Questions about a nanobody for an HTH deoR-type domain-containing protein

A phenylalanine near the N-terminus marks the site on this target, an HTH deoR-type domain-containing protein. The site is largely helical, mixing leucines and valines with polar side chains. All structures here, and every rise or fall in binding, are computed and have not been checked by experiment.

Target: MIFIYVKRTCYFMKTYISLAGFDTSQILSLVVKYGLEEGDKIILIRPEDEKDERSASTVQAVKDLAKQIDRSINIDVHRVNHRNFDSMLLSLIELIKNTPGQIIANISGGPREIFLAYTIACLSQSHKITTATNFSDIDRTMNEINLVNIIYRLDKKEKNILEEICQENFLTINQLASNLQISESTASRHVSKLEKRGALKVKQKGKIKEVKITLTGKILLNNPVE

Starting nanobody: QVQLVESGGGLVQAGGSLRLSCAASGYTDSILAMGWFRQAPGKEREGVAAMLLDVNEPLYADSVKGRFTISRDKGKNTVYLQMDSLKPEDTATYYCAALTVLPGLKLKDHWGQGTQVTVSS

Backbone model:
């Protein structure tokens, strides 16, 4: 019996995707944080020709964990040809595209080639991923990673808006509009569009909306303009 | 094996604060997580907050987010629950709990005796 479900996210089916070479304590931490319930799935990525007993032991340990929680939890192994980067990457993209439910992608550990391909596949398919995590080797922390579309090219208007906000800790809509010599309605429309892309956060403080640039917004400023 | 001792409960007026503590003793090397559950009379026991000790990751029930803070002493198996902006509906017996991982990824729950928190209106 697992006491630690500090309860009650969404009851929608979840799928965890992780590299098989990771420490089993990481999967326990993920399960405690995000839950593992009837109908959920775990996908473990392994090399296609790998006979490493440690990796096989990790898969078995995850299966045994799932049985303690609920026998209906499905554990799959996805094998990749890590000697062919292009085919491995396309295979991982296809895996993510076809994965059902809310995806929790654990981007941690494993062989470097697989880790790189998996990371790129997750970025490519970020719209499919509900939550991405990384376990830091440096300070032993679990980090949620914001996998937004960071390859988007800003148009000139979007760039000007983000640059103006980036110069300050935050701006209000009317400050932004005044600074750029545009209407408040125009500023609000652009802010809303950029917020949907994850480039800005809007915080309501009474009657005033404060607008702050995000890490994603700062990354997009470094991309070529459309 | 693993013993959990809670302290810090009591009576407080609505809007007030309390700090609970829980110390683990005995065989503590296998503790993955420690946390707090509560049970009001006539209700099922519910999770309040937990700490994943290995990664120092806090978890909160939605009903307490922003009001309660779980923390721990580094290098020790003691966790704290700072409860701010207390409401009458927070009245319950608060139980410390620990999850241990035994060889073969076998999970075991451990529970404290409970400490009463009463929030008067």
């Amino acid at each position: 019996m697992i006491f630690i479900y500090v309860k009650r996210t969404c009851y929608f089916m979840k799928t965890y995707i992780s590299l098989a070479g990771f420490d089993t304590s990481q999967i326990l931490s993920l399960v405690v944080k995000y839950g593992l319930e009837e109908g959920d799935k775990i996908i473990l990525i392994r090399p296609e020709d790998e006979k490493d007993e440690r990796s096989a032991s990790t898969v078995q340990a995850v299966k045994d964990l799932a049985k303690q929680i609920d026998r209906s939890i499905n554990i799959d192994v996805h094998r990749v040809n890590h000697r062919n980067f292009d085919s491995m990457l396309l295979s991982l993209i296809e895996l993510i595209k076809n994965t059902p439910g809310q995806i929790i992608a654990n981007i941690s550990g494993g062989p470097r080639e697989i880790f790189l391909a998996y990371t790129i596949a997750c970025l490519s398919q970020s719209h499919k991923i509900t939550t991405a995590t990384n376990f830091s080797d440096i300070d032993r922390t679990m980090n949620e990673i914001n996998l937004v579309n960071i390859i988007y090219r800003l148009d000139k208007k979007e760039k000007n808006i983000l640059e103006e906000i980036c110069q300050e800790n935050f701006l209000t809509i009317n400050q932004l509009a005044s600074n750029l010599q545009i209407s408040e309605s125009t500023a609000s429309r652009h802010v809303s569009k950029l917020e949907k892309r994850g480039a800005l956060k809007v915080k309501q403080k009474g009657k005033i909306k404060e607008v702050k640039i995000t890490l994603t917004g700062k990354i997009l400023l470094n991309n070529p303009v459309e | 094996q693993v013993q959990l001792v809670e302290s810090g409960g009591g009576l407080v007026q609505a809007g007030g604060s309390l700090r609970l503590s829980c110390a683990a003793s005995g065989y503590t090397d296998s503790i993955l997580a420690m946390g707090w559950f509560r049970q009001a009379p006539g209700k099922e026991r519910e999770g309040v907050a937990a700490m994943l000790l290995d990664v120092n990751e806090p978890l909160y029930a939605d009903s307490v987010k922003g009001r309660f803070t779980i923390s721990r002493d580094k290098g020790k198996n003691t966790v704290y629950l700072q409860m701010d902006s207390l409401k009458p509906e927070d009245t319950a017996t608060y139980y410390c709990a620990a999850l241990t991982v035994l060889p073969g990824l076998k999970l075991k729950d451990h529970w404290g005796q409970g400490t009463q928190v009463t929030v008067s209106s």

Numbering is sequential along each chain, without an antibody scheme. Initially, the nanobody's F37, A97 and L99 gather around that phenylalanine, target F3. CDR3 also reaches target L28, A61, L65 and Q68, while CDR2 covers S29, V32, K33 and a strand region around R140.

What happens with D29S and D54G? Nanobody D29, in CDR1, has no lasting target contact, and D54, in CDR2, grazes target S25 and R140. Computed binding goes down, so the start remains the best design so far. No reliable binding arrangement emerges. Glycine may loosen CDR2, but such faint contacts do not explain the result.

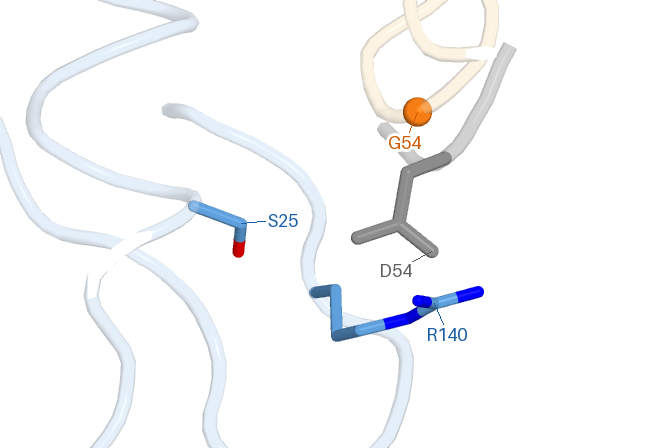
Nanobody edit D54G is shown with the old side chain in gray, the new in orange, and target S25 and R140 in blue. Only one of the repeated predictions is pictured each time, with dashes for its possible hydrogen bonds; the text goes by what most predictions agree on, which may be fewer bonds.

How do D54F and L105F fare? D54 is peripheral, whereas L105, in CDR3, rests against target L28 and A61 and makes a backbone hydrogen bond to Q68. Predicted affinity falls, and neither edit is kept. The new contacts are uncertain. A rigid ring may fit poorly where leucine sat, though losing the aspartate could also matter.

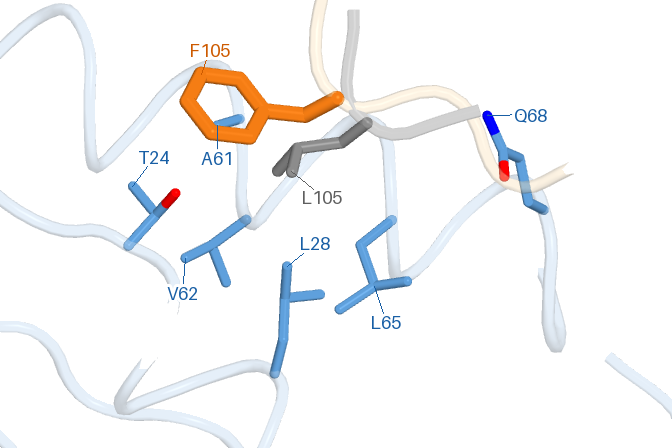
L105F is shown among target T24, L28, A61, L65 and Q68.

What about A98G with L107D, both in CDR3? A98 brushes target F3, and L107 lies against target L65 with a backbone hydrogen bond to Q68. The modelled interaction gets much weaker than the start's. This candidate cannot be placed confidently, but a charge beside nonpolar L65 is plausibly costly, and glycine may slacken the loop.

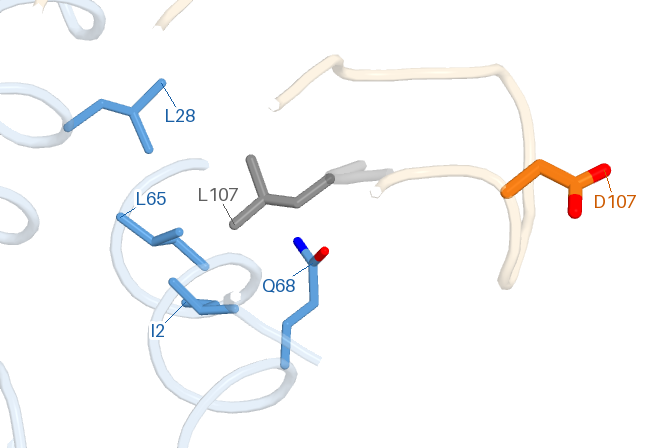
L107D is laid onto the earlier pose beside target I2, L28, L65 and Q68.

Where do L32I and A98P lead? L32, in CDR1, lightly touches target L28, S29 and V32, and A98 just reaches F3. Computed binding drops sharply, leaving the start in place. No dependable contacts can be assigned. Proline might distort the base of CDR3, and isoleucine's branching near the backbone might disturb CDR1.

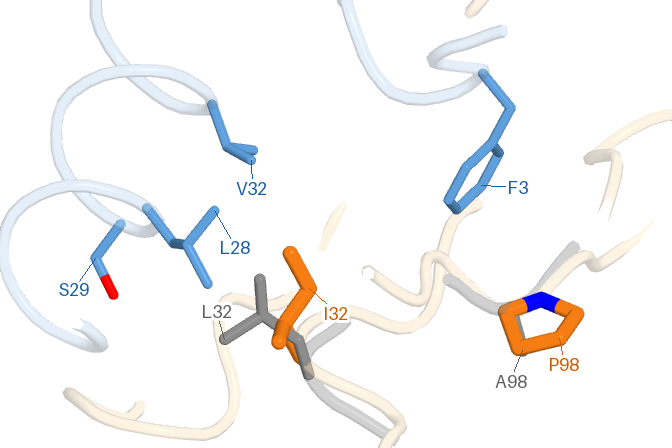
L32I and A98P are overlaid on the earlier pose near target F3, L28, S29 and V32.

What comes of L52E and G104E? L52, in CDR2, sits against target S29 and V32, while G104, in CDR3, skims Q68. Predicted affinity falls relative to the start. Where the glutamates settle is unclear. One may bring charge against nonpolar V32, and the other may restrict a turn that glycine allowed.

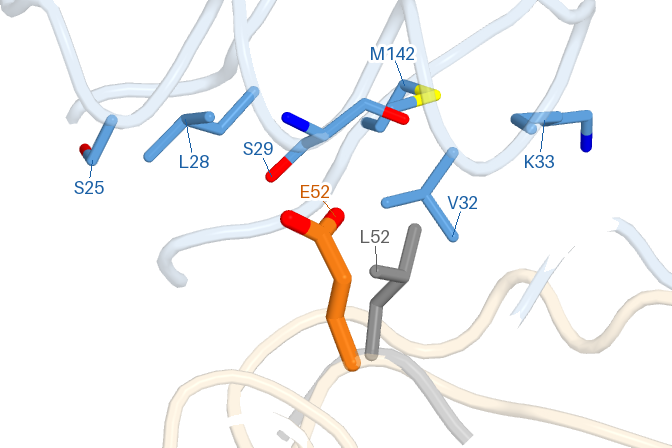
L52E is placed on the earlier pose, with target residues including S29, V32 and K33.

How does the design respond to L52K and D109W? L52 covers target S29 and V32, and D109, in CDR3, hydrogen-bonds to the backbone of target F3. The result is a far weaker modelled interaction, and both edits are dropped. No trustworthy arrangement is found. Tryptophan's side chain cannot accept a hydrogen bond as aspartate's does, and position 52 may tolerate neither sign of charge.

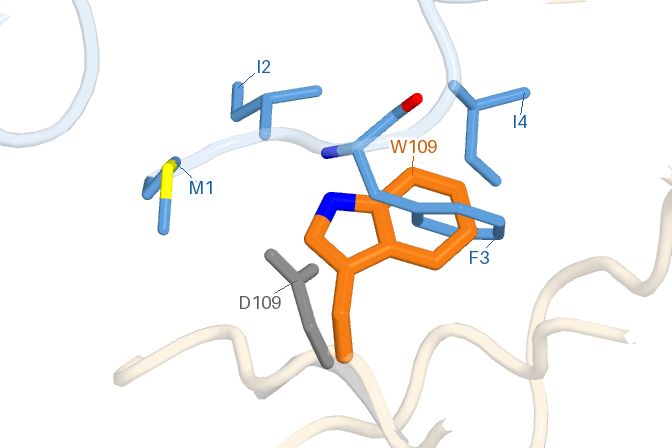
D109W is laid onto the earlier pose next to target M1, I2, F3 and I4.

What if L32I is paired with D109S? L32 only skirts target L28, S29 and V32, while D109 holds the backbone of target F3. Predicted affinity falls steeply from the start. The new contacts are unresolved. Serine may be too short to keep the hydrogen bond, but L32I also appeared in an earlier large loss, so the blame cannot be assigned.

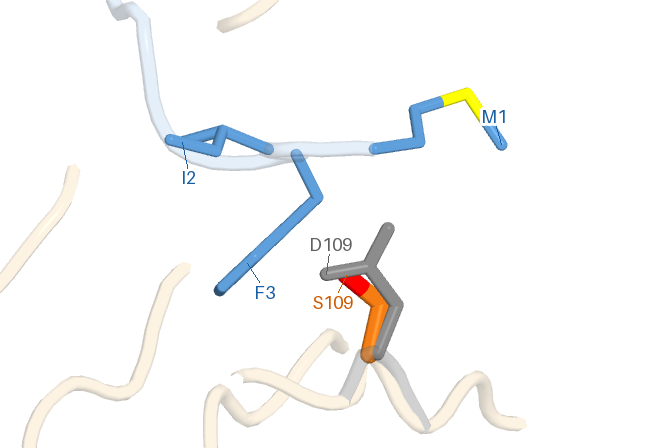
D109S is overlaid on the earlier pose with target M1, I2 and F3.

What do L59P and L105I do? L59, in CDR2, leans on target K33, and L105 on target L28 and A61. Computed binding goes down, and the pair is set aside. The candidate's placement is uncertain. Proline could disrupt the local backbone, and isoleucine, though as nonpolar as leucine, may have a less suitable shape.

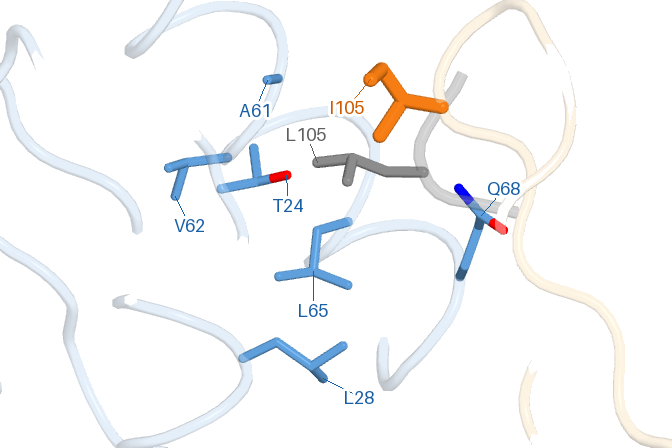
L105I appears with target T24, L28, A61, L65 and Q68.

How does E57D work out alongside A97Y? E57, in CDR2, forms a salt bridge with target K33, and A97, in CDR3, sits against target F3. The modelled interaction gets weaker, so the start stands. Without a reliable structure, the reasons are guesses: the shorter acid may struggle to reach K33, and tyrosine may crowd F3.

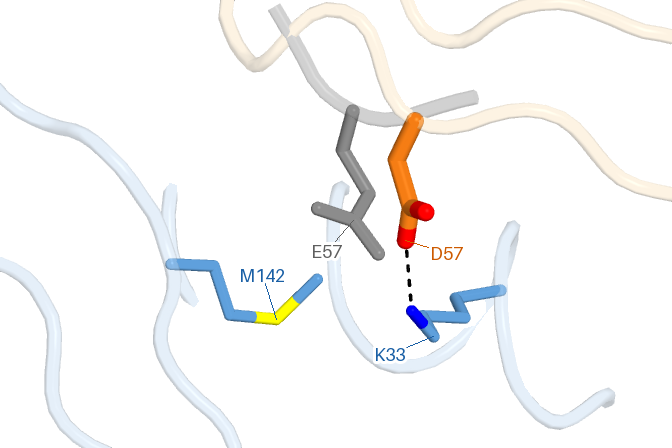
E57D is shown near target K33 and M142.

What follows from L99Y and L105N? In CDR3, L99 meets target F3, while L105 lies on target L28 and A61. Predicted affinity falls a long way, and neither edit carries forward. The replacements cannot be located with confidence. Polar asparagine probably suits the nonpolar patch poorly, and tyrosine may not reproduce leucine's fit against F3.

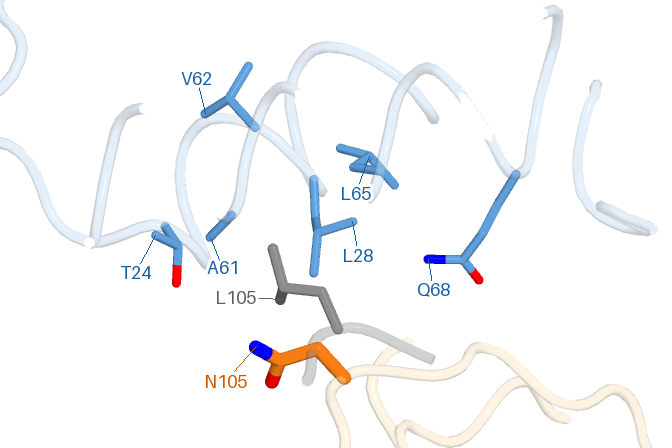
L105N is set on the earlier pose among target T24, L28, A61, L65 and Q68.

And A33F together with L99N? A33, in CDR1, makes glancing contact with target F3 and I4, and L99 presses on F3. Computed binding goes far down from the start. No clear binding mode is predicted. Phenylalanine may overfill the space, while asparagine likely takes nonpolar cover away from F3.

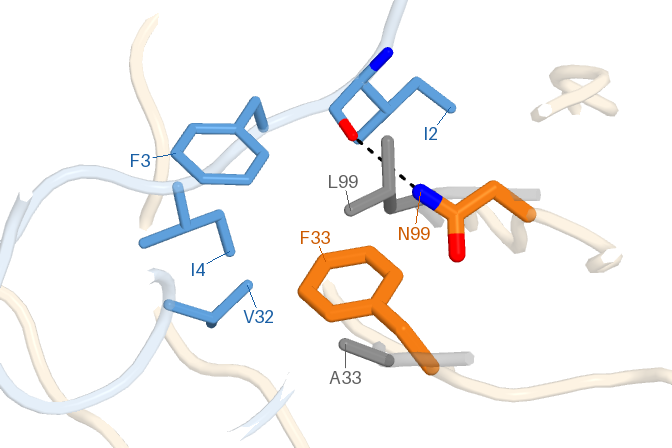
L99N and A33F are shown with target I2, F3, I4 and V32.

What is the effect of L32P and L59F? L32 hovers at target L28, S29 and V32, and L59 rests on target K33. Predicted affinity rises, making this candidate the best design so far, with both edits carried forward. P32 now sits against target L28, and F59 reaches I4 and V32 while keeping K33. Target L28 also gains nanobody L107 and loses V101. Proline may steady CDR1 and the ring may cover more nonpolar surface, but their contributions are not separated.

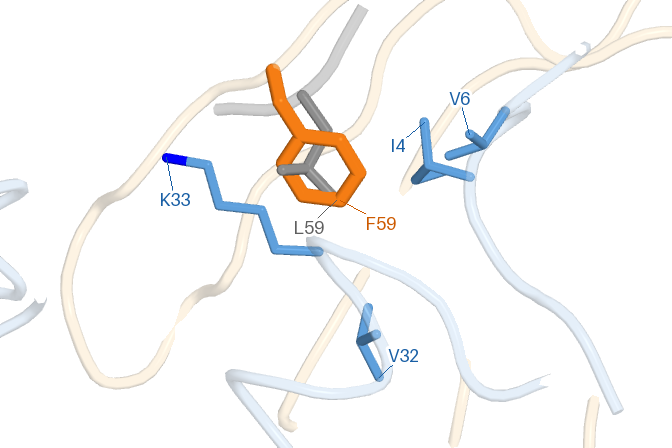
L59F appears beside target I4, V6, V32 and K33.

What happens when A50P and K106R are added? A50, in CDR2, touches target I4, and K106, in CDR3, scarcely reaches target Q68. The modelled interaction gets much weaker than in the best design so far, and both additions are discarded. Their contacts remain unknown. Proline lacks a backbone amide hydrogen and may disrupt the strand entering CDR2, although arginine cannot be cleared.

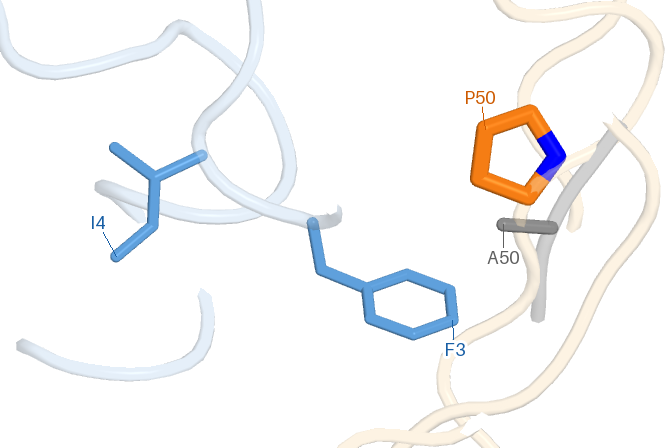
A50P is shown with target F3 and I4.

How do A50W and F59L compare? A50 lies against target I4, and F59, here returning to leucine, spans target I4, V32 and K33. Computed binding goes up, and this becomes the best design so far. W50 meets target F3 and V6, while L59 keeps only K33. Elsewhere, nanobody F37 gains target V6, V101 regains L28, and L105 adds T24. The broad tryptophan ring plausibly fills space beside F3, though the simultaneous edit at 59 prevents giving it sole credit.

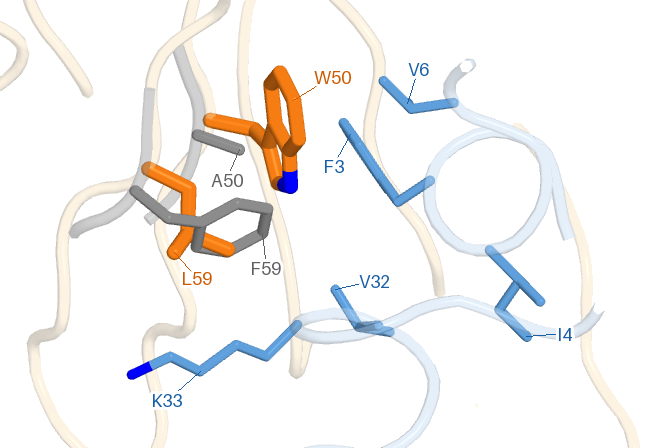
F59L and A50W are shown among target F3, I4, V6, V32 and K33.

That candidate is the overall best, differing from the start by L32P and A50W. Its predicted affinity is far higher than the start's, and its interface is modelled with moderate confidence.

Final nanobody: QVQLVESGGGLVQAGGSLRLSCAASGYTDSIPAMGWFRQAPGKEREGVAWMLLDVNEPLYADSVKGRFTISRDKGKNTVYLQMDSLKPEDTATYYCAALTVLPGLKLKDHWGQGTQVTVSS

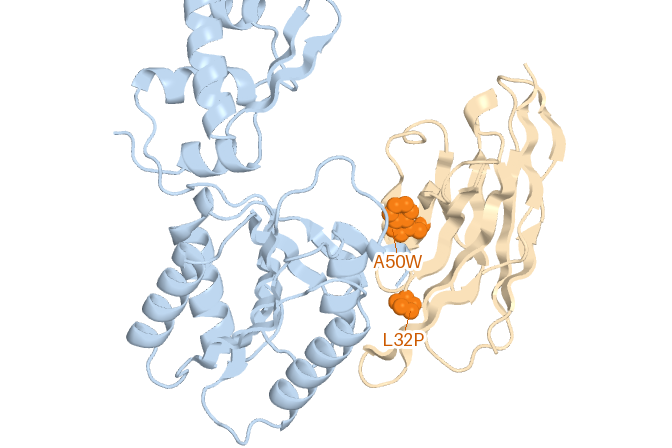
The whole final complex shows the target in pale blue and the nanobody in pale orange, with side chains that differ from the start as orange spheres.

So what does this target want from a binder? The predictions favor a nonpolar enclosure for target F3, built from the nanobody's aromatic F37 and W50, small A33 and aliphatic L99. They also favor leucines at 105 and 107 over target L28 and L65, with backbone hydrogen bonds to Q68, and P32 and V101 alongside L28. In CDR2, nonpolar L52 covers target S29 and V32, and V55 covers the strands around R140. Acids have specific partners: nanobody E57 pairs with target K33, and D109 hydrogen-bonds to the backbone of target M1 and I2. Leucine and phenylalanine at 59 each appear in an improved candidate.

Because edits came in pairs, the cautions are tentative. The predictions lean against charge at nanobody positions 52 and 107, replacing L99 or L105, shortening E57, removing D109, adding bulk at 33 or 97, isoleucine at 32 and glycine at 98. Proline seems to depend on location, accompanying a predicted gain at 32 but losses at 50, 59 and 98.